# A 68-residue minibinder against a DmmA-like C-terminal domain

## The target and its site

The target is the C-terminal domain-containing protein of an actinomycete dimethylamine monooxygenase subunit, DmmA-like; the sequence may be one domain of it.

Target sequence: MMAYDDTAYPARLTLPDWPTDVPPLPRAAAWTLLRAGCSGAAGCAIPLWHSQTPAEVLDDTVGAELFTDRLVGWRLAICGEASRVAHAKARATAAGLLSEEIVVFVERTESHRWYCPSCGATTLLPAQEHRGSCSGCGRLLHLHRHWSRTSGRYLADAHE

The site combines loops, strands and helix ends. Target Leu71, Val72 and Gly73 form a largely nonpolar stretch, with Ala28 and Ala29 offering a further small, greasy surface. Charge comes from target Arg27 and Arg75 on one hand and Glu100 and Glu101 on the other. Target Gly96, Leu97 and Leu98 add exposed backbone and nonpolar side chains.

Every structure and every outcome described here is computed; none of it is an experimental result.

## The starting design

Starting design: MSIDFDEITRNDLIALLAEKVERREPFDEETFAEIAEELFPDDPDLAAEEFRSAKRLYDRLRAEHEDD

A model of the two together, with the target as the first chain:
């Protein structure tokens, strides 16, 4: 993987750094395990994590109530498809969770989330694509190999 | 003491810390150490971790406030 020298963007956010093995859950007061597009195959971390600690299991389709009324000491573990894991982690960060309060595992990568600098929309594109149309404004996007950990998106250049 | 130590939600903690940031008050280490110990009286390692998390959250909120 080549690092870009891009003074407009932080260099340390160039690519995602997903774990290669299912990480264990640290001790916490409570856990919620979030399915983010799990395939149902043997590679899913949810059953392993559930065996480590009894925990609520929810799907990533849950709305803002995921973060409502959670007590101090509550933590979140997310497993599934790369674009959905990235989105769920971005939601958790926006809700005020710190990086140490979130555990992630990507079981497979099918899509990436791209940020359109022209209109701000997020576009879901297959992971192999380097180009695609913005879902919000229709402009042609070219992939910048530059990842935002905060928003869980690749940056793109918009043309026209 | 203005907080019920029995149970504190994450939103309660965020609101308390955000108010301190808005008033330009420092993170009160003594008070938040006491809160963490009351929440987890039988687990000093968990109490210490949650204290550190509260401090990091305060620092994050302060940084965001200064950017506004």
């Amino acid at each position: 993987m080549m690092a870009y020298d891009d003074t407009a963007y932080p260099a340390r956010l160039t690519l995602p750094d997903w774990p290669t093995d299912v990480p264990p859950l640290p001790r916490a007061a409570a856990w919620t395990l979030l399915r983010a597009g799990c395939s149902g195959a043997a590679g899913c971390a949810i059953p392993l994590w559930h065996s480590q600690t009894p925990a609520e299991v929810l799907d990533d389709t849950v709305g803002a109530e995921l973060f409502t009324d959670r007590l101090v000491g509550w933590r979140l573990a997310i497993c599934g498809e790369a674009s959905r894991v990235a989105h769920a982690k971005a939601r958790a960060t926006a809700a005020g969770l710190l990086s140490e309060e979130i555990v992630v595992f990507v079981e497979r990568t099918e899509s990436h989330r791209w940020y359109c600098p022209s209109c701000g929309a997020t576009t879901l594109l297959p992971a192999q694509e380097h180009r695609g149309s913005c879902s919000g404004c229709g402009r042609l996007l070219h992939l910048h190999r530059h990842w935002s950990r905060t928003s869980g998106r690749y940056l793109a250049d918009a043309h026209e | 003491m203005s907080i019920d130590f029995d149970e504190i939600t994450r939103n309660d903690l965020i609101a308390l810390l955000a108010e301190k940031v808005e008033r330009r008050e420092p993170f009160d280490e003594e008070t938040f150490a006491e809160i963490a110990e009351e929440l987890f009286p039988d687990d000093p390692d968990l109490a210490a971790e949650e204290f550190r998390s509260a401090k990091r959250l305060y620092d994050r909120l302060r940084a965001e406030h200064e950017d506004d």

This minibinder is the first baseline. In its modelled complex, binder Ile8 pairs backbone to backbone with target Val72, and Ile8, Leu13 and Leu39 all press against that valine. Binder Phe40 covers target Ala29, as does Leu46. Binder Arg10 pairs with the backbone of target Arg70 and forms a salt bridge with Glu101. On helix 3, binder Glu49 and Glu50 face target Arg75, Arg56 faces Glu100, and the Arg60 side chain hydrogen-bonds to the backbone of Thr93 and Leu97. Binder Asp43 pairs with target Arg27.

## Phe40, Leu39 and the Ala29–Val72 surface

Step 1 combines two replacements, F40I in a loop and E50Q on helix 3. The F40I/E50Q variant's predicted binding to the target falls far below the baseline, which stays in place. Before, binder Phe40 lies on target Ala29, while Glu50 touches Gly73 and pairs with Arg75, despite sitting near the like-charged Glu101. Afterwards the model gives no trustworthy placement for either residue. Glutamine has no charge to offer Arg75, which may contribute, but the two effects cannot be separated.

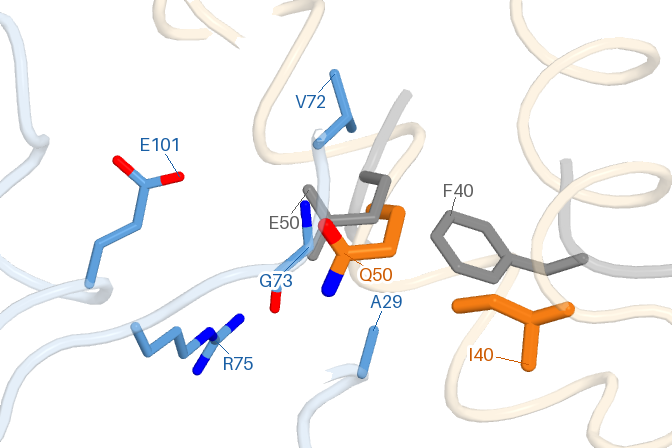
Close-up of F40I and E50Q near target Ala29, Val72, Gly73, Arg75 and Glu101, with the old side chains gray, the new ones orange and the target's residues blue. The close-ups each come from a single predicted structure, whose polar contacts are dashed; the text follows the consensus of the predictions, so the two can differ.

Step 2 tests F40L alone. Predicted effect on affinity, F40L: detrimental, so the baseline is kept. The contact between binder Phe40 and target Ala29 has no reliable counterpart with leucine. Leucine is also nonpolar, so the likely loss is the broad, flat aromatic ring.

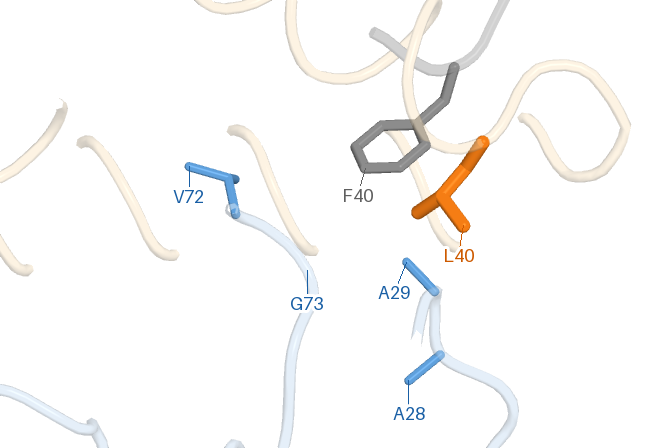
Close-up of F40L beside target Ala28, Ala29, Val72 and Gly73.

Step 3 makes the replacement L39M on helix 2. What L39M does, basically, is leave predicted binding about as it was, and the baseline does not change. Methionine rests on target Val72 just as leucine does, presumably because both are flexible, nonpolar side chains of similar size.

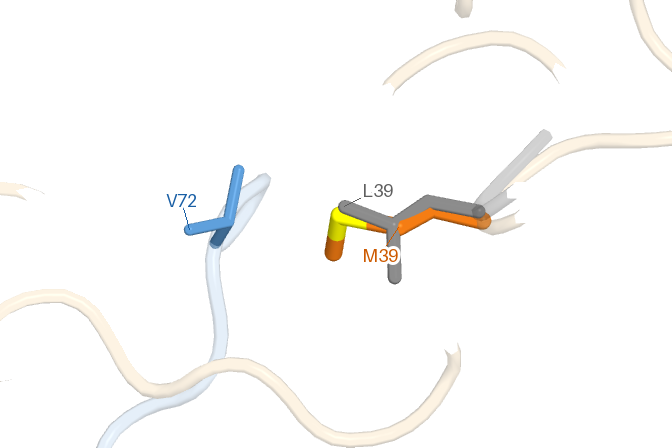
Close-up of L39M against target Val72.

## The first loop, helix 1 and their helix 3 partners

Step 4 pairs T9Q, in the first loop, with E49H on helix 3. In the T9Q/E49H variant, the modelled interaction with the target is severely weakened, and the baseline stands. Binder Thr9 had touched target Asp69, and Glu49 had paired with Arg75; neither new residue is placed with confidence. Histidine cannot supply glutamate's negative charge to Arg75, a plausible part of the loss, though T9Q may share in it.

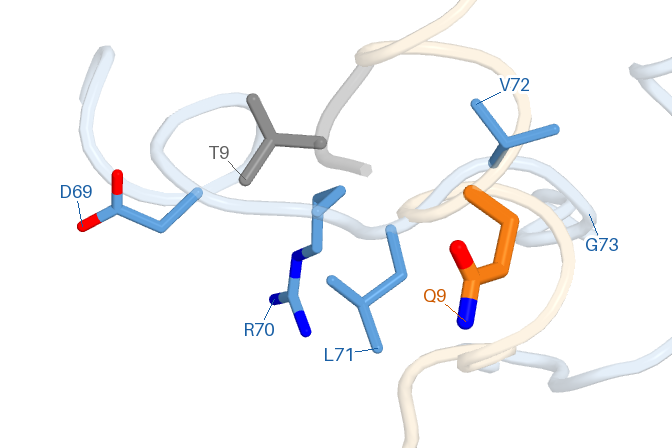
Close-up of T9Q, laid onto the earlier design's pose, near target Asp69, Arg70, Leu71, Val72 and Gly73.

Step 5 joins I14W on helix 1 with S53H on helix 3. The I14W/S53H variant's predicted binding roughly parallels the baseline, which is retained. Binder Ile14 makes only marginal contact with target Ala95, and tryptophan finds nothing lasting there. Ser53 lies at the fringe of target Arg75, Leu98, Glu100 and Glu101; histidine gains a hydrogen bond to Arg75. That new bond brings no clear predicted benefit in this pair.

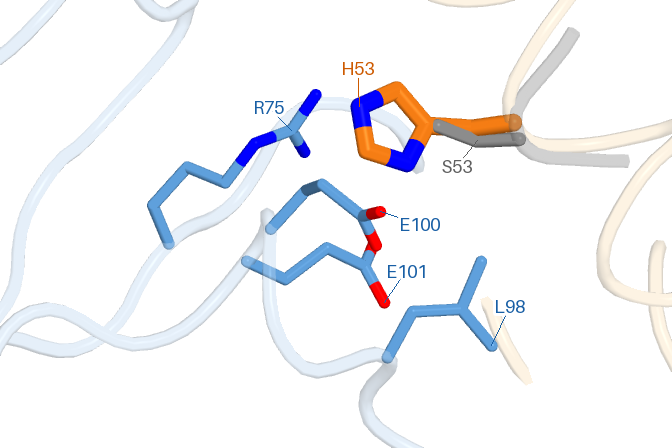
Close-up of S53H near target Arg75, Leu98, Glu100 and Glu101.

Step 6 is the helix 1 replacement L13E. Predicted effect on affinity, L13E: detrimental, and the baseline remains. Binder Leu13 had rested on target Val72, but glutamate has no dependable position in the model. A charged side chain probably suits this nonpolar neighbor poorly.

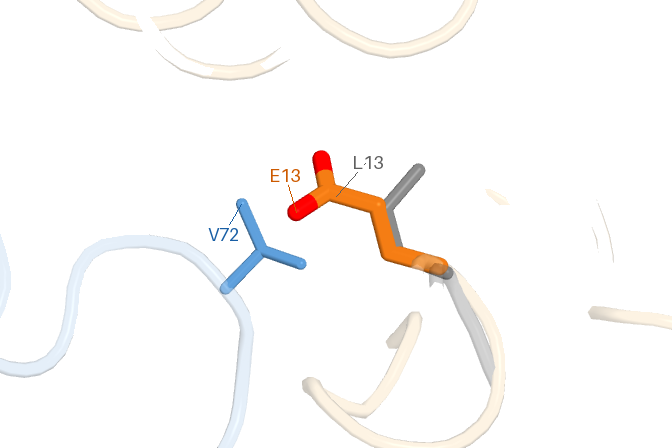
Close-up of L13E at target Val72.

## The arginines and the Thr93–Glu101 segment

Step 7 removes two arginines at once, through R10A on helix 1 and R60L on helix 3. What R10A and R60L do together, basically, is sharply reduce predicted binding; the baseline holds. Binder Arg10 had touched target Arg70, Trp74 and Leu97, hydrogen-bonded to the backbone of Gly96 and paired with Glu101. Arg60 had reached the backbone of Thr93 and Leu97. Neither substitute settles into a credible arrangement. Alanine and leucine lack the charge and polar side-chain groups behind those bonds, a likely cause that leaves each arginine's share unknown.

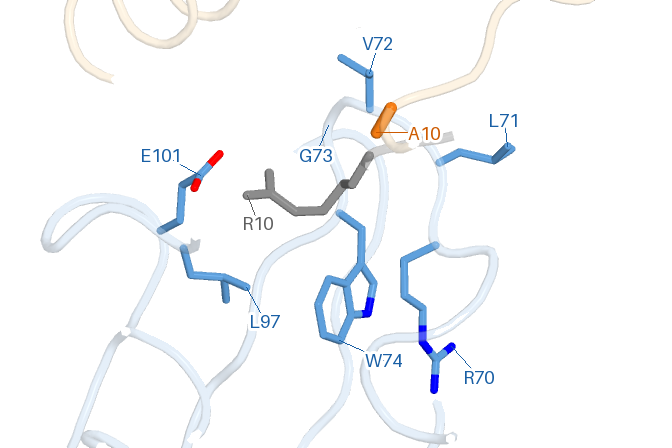
Close-up of R10A, laid onto the earlier design's pose, near target Arg70, Leu71, Val72, Gly73, Trp74, Leu97 and Glu101.

Step 8 returns to helix 2 with L39I. In the L39I variant, the modelled interaction with the target is preserved at about the same strength, and the baseline is unchanged. Isoleucine keeps the contact with target Val72, although binder Leu46 loses its hold on Ala29. The retained nonpolar contact may explain why so little changes.

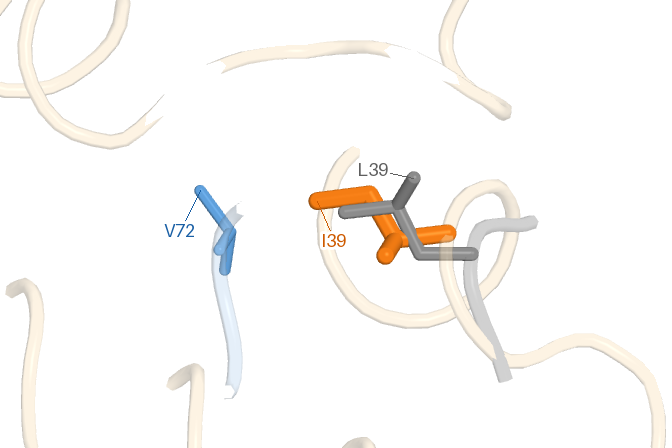
Close-up of L39I against target Val72.

Step 9 makes the replacement R56Y on helix 3. The R56Y variant's predicted binding underperforms the baseline, which carries on. Binder Arg56 had lain on target Leu98 and paired with Glu100, whereas tyrosine has no clear resting place. Its ring could suit leucine, but it carries no positive charge for the glutamate, the probable weakness.

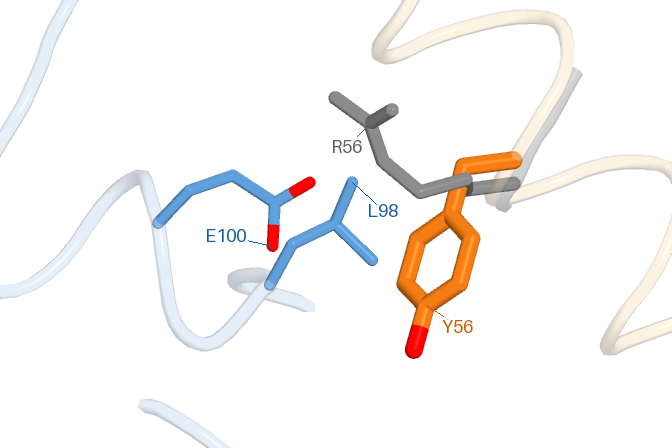
Close-up of R56Y near target Leu98 and Glu100.

Step 10 tests I14Y on helix 1. Predicted effect on affinity, I14Y: none of note, with the baseline kept. Isoleucine's slight contact with target Ala95 gives way to no steady contact at all. The position seems too peripheral for the side chain to matter much.

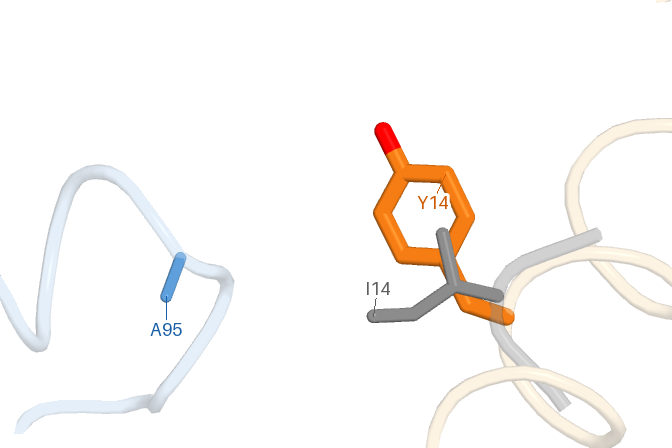
Close-up of I14Y near target Ala95.

Step 11 changes one arginine alone, with R60Y. What R60Y does, basically, is reduce predicted binding, so the baseline persists. The side-chain hydrogen bonds from binder Arg60 to the backbone of target Thr93 and Leu97 are no longer seen, as tyrosine lacks a firm placement. Tyrosine is polar at its tip, but it offers fewer hydrogen-bonding groups than arginine.

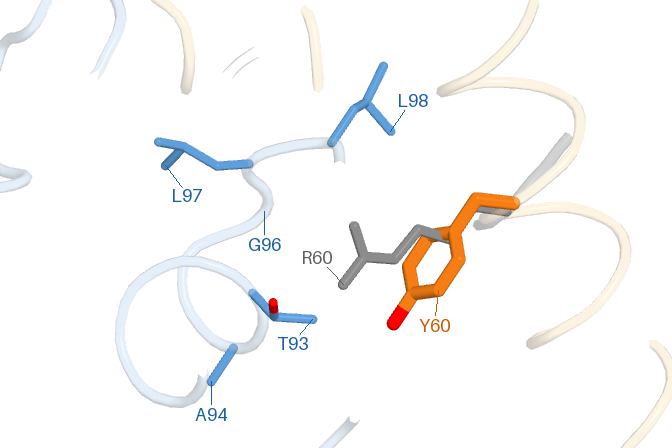
Close-up of R60Y near target Thr93, Ala94, Gly96, Leu97 and Leu98.

Step 12 combines R56E with R60Y. In the R56E/R60Y variant, the modelled interaction with the target is weakened, and the baseline is not replaced. Neither new side chain has a settled position. R56E would set a negative charge near target Glu100, where repulsion is expected, but R60Y is already unfavorable alone, so the added effect of R56E is unclear.

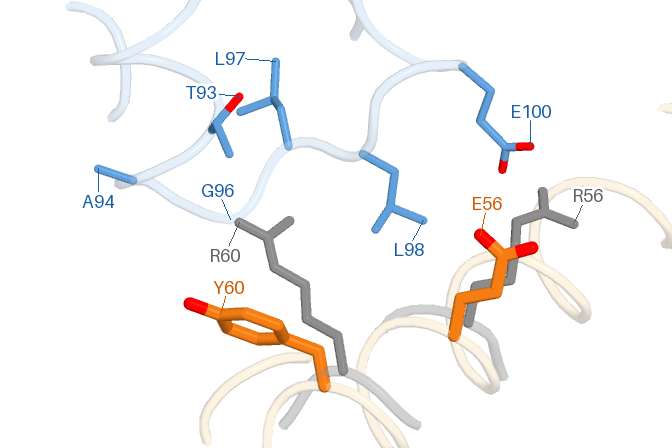
Close-up of R56E and R60Y near target Thr93, Ala94, Gly96, Leu97, Leu98 and Glu100.

## Three contacts around Val72 and Ala29

Step 13 makes two replacements facing target Val72: I8V in the loop and L13T on helix 1. The I8V/L13T variant's predicted binding falls far short of the baseline, which is kept. Binder Ile8 had both a backbone pairing and a side-chain contact with Val72, and Leu13 added another contact; no reliable arrangement replaces them. Both new side chains are smaller, and threonine is more polar, so a thinner nonpolar contact is the likely problem.

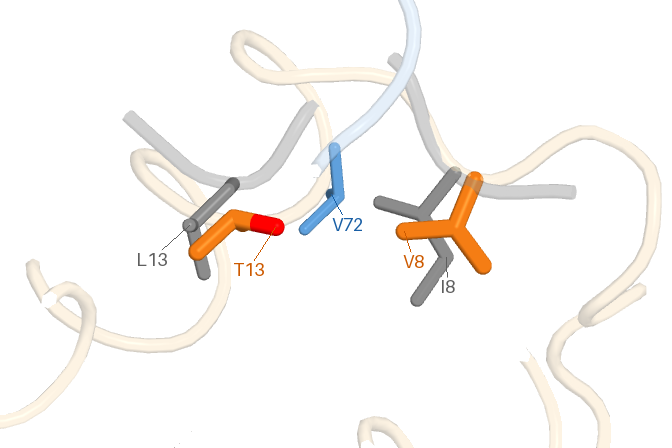
Close-up of I8V and L13T at target Val72.

Step 14 tries F40M. Predicted effect on affinity, F40M: detrimental, and the baseline stays. Methionine does not reproduce, with any confidence, the contact of binder Phe40 with target Ala29. It is nonpolar but not aromatic, which again points to the ring.

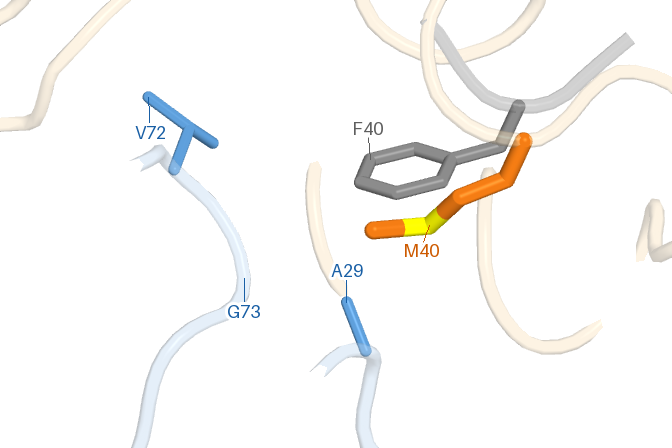
Close-up of F40M near target Ala29, Val72 and Gly73.

## Helix 3 across Arg27, Arg75 and Leu98

Step 15 is the replacement L46I. What L46I does, basically, is boost predicted binding by a large margin, and this variant becomes the new baseline. Binder residue 46 moves its contact from target Ala29 to Ala28. Elsewhere, Phe40 now also touches Val72 and Ser53 hydrogen-bonds to Glu100, while Arg60 gives up its bond to the Thr93 backbone. These modest shifts do not fully account for so large a gain.

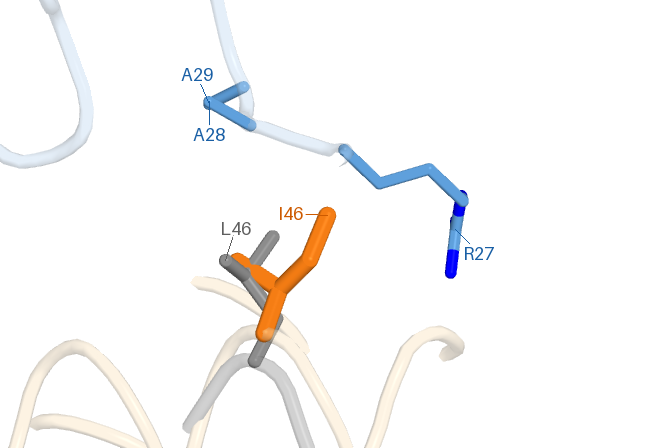
Close-up of L46I near target Arg27, Ala28 and Ala29.

Step 16 starts from that design and combines F40L with I46D. In the F40L/I46D variant, the modelled interaction with the target is severely weakened, so the L46I design remains the baseline. The contacts of binder Phe40 with target Ala29 and Val72, and of Ile46 with Ala28, have no dependable successors. Aspartate's charge is a poor match for alanine, though F40L probably contributes too.

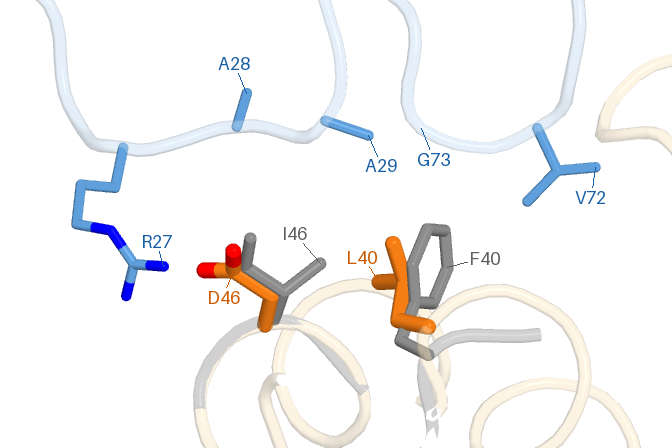
Close-up of F40L and I46D, laid onto the earlier design's pose, near target Arg27, Ala28, Ala29, Val72 and Gly73.

Step 17 is the replacement L57I. The L57I variant's predicted binding underperforms the baseline, which is retained. Isoleucine still touches target Leu98, and binder Glu50 gains contact with Val72, but Ser53 loses its hydrogen bond to Glu100. That loss may matter, yet the contacts give no full explanation.

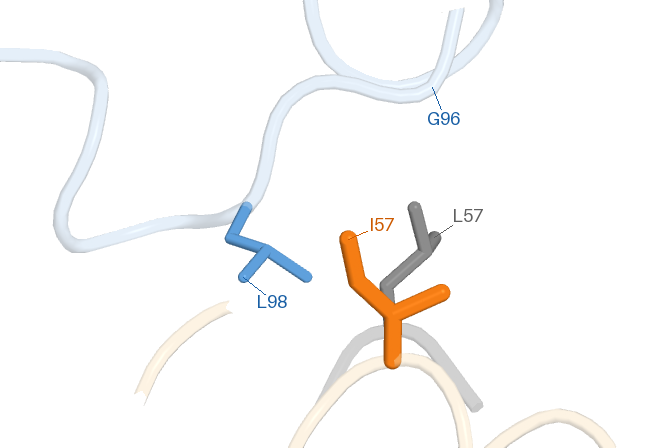
Close-up of L57I near target Gly96 and Leu98.

Step 18 joins E49I with S53T. Predicted effect on affinity, E49I/S53T: beneficial, by a plain margin, and the pair becomes the new baseline. Binder Glu49 gives up its salt bridge with target Arg75 but also its unfavorable closeness to Glu100; isoleucine only grazes Arg27 and Arg75. Thr53 trades the Glu100 bond for one to Arg75 and touches Glu101. Binder Asp45 now pairs with Arg27, Glu50 reaches Val72 and Arg60 meets Leu98, while Arg56 loses some contact with Glu100. Relief of like-charge repulsion may help, but neither replacement can be credited alone.

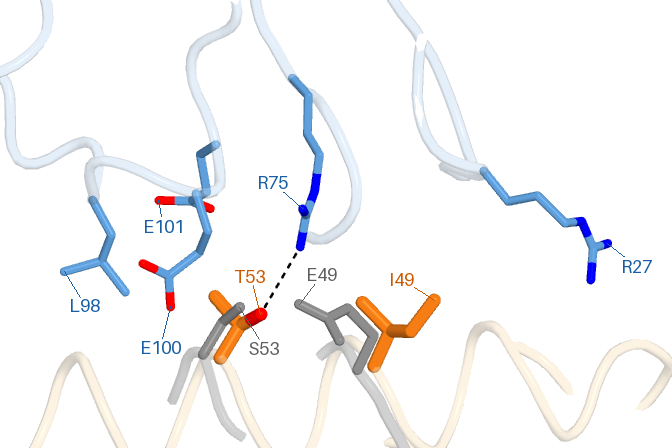
Close-up of E49I and S53T near target Arg27, Arg75, Leu98, Glu100 and Glu101.

## The final design

The design from step 18 is the overall best, predicted to bind far better than the start. It carries L46I, E49I and S53T.

Final design: MSIDFDEITRNDLIALLAEKVERREPFDEETFAEIAEELFPDDPDIAAIEFRTAKRLYDRLRAEHEDD

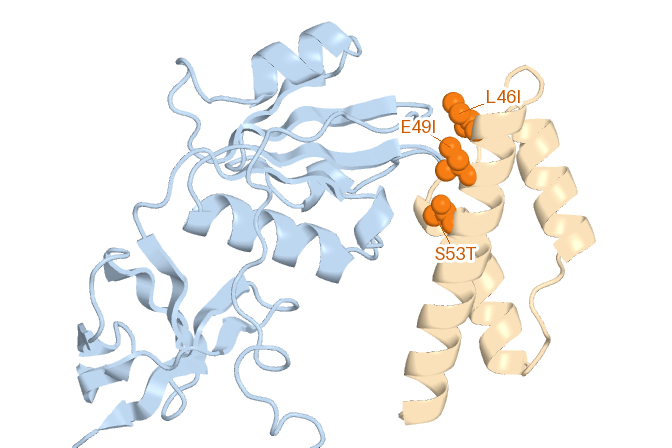
The whole final complex, with the target pale blue, the binder pale orange and the side chains that differ from the start shown as orange spheres.

## What this target wants from a binder

The predictions favor a nonpolar core around target Val72. Binder positions 8 and 13 appear to need bulky, greasy side chains: glutamate at 13 is unfavorable alone, and trimming both positions together is worse still. Position 39 is more forgiving, accepting leucine, methionine or isoleucine. Position 40 favors phenylalanine, since leucine and methionine each fall short alone and isoleucine fails in a pair.

Beside target Ala28, isoleucine at position 46 is strongly favored over leucine, and aspartate looks unsuitable, though it was tested only alongside F40L. Position 57 prefers leucine to isoleucine, for reasons the contacts leave open.

Arginine suits positions 56 and 60, which face target Glu100 and the backbone near Leu97; tyrosine is unfavorable at either. Arginine at position 10 is probably valuable too, but was removed only together with Arg60. Acidic residues at 43, 45 and 50 match target Arg27 and Arg75, although 43 and 45 were never varied and 50 only in a pair. A salt bridge at 49 seems dispensable when isoleucine there is joined by threonine at 53. Position 14 matters little.

What to avoid, on these predictions, is charge against the Val72 and alanine surfaces, loss of the ring at 40, and loss of the arginines facing the Thr93–Glu101 segment.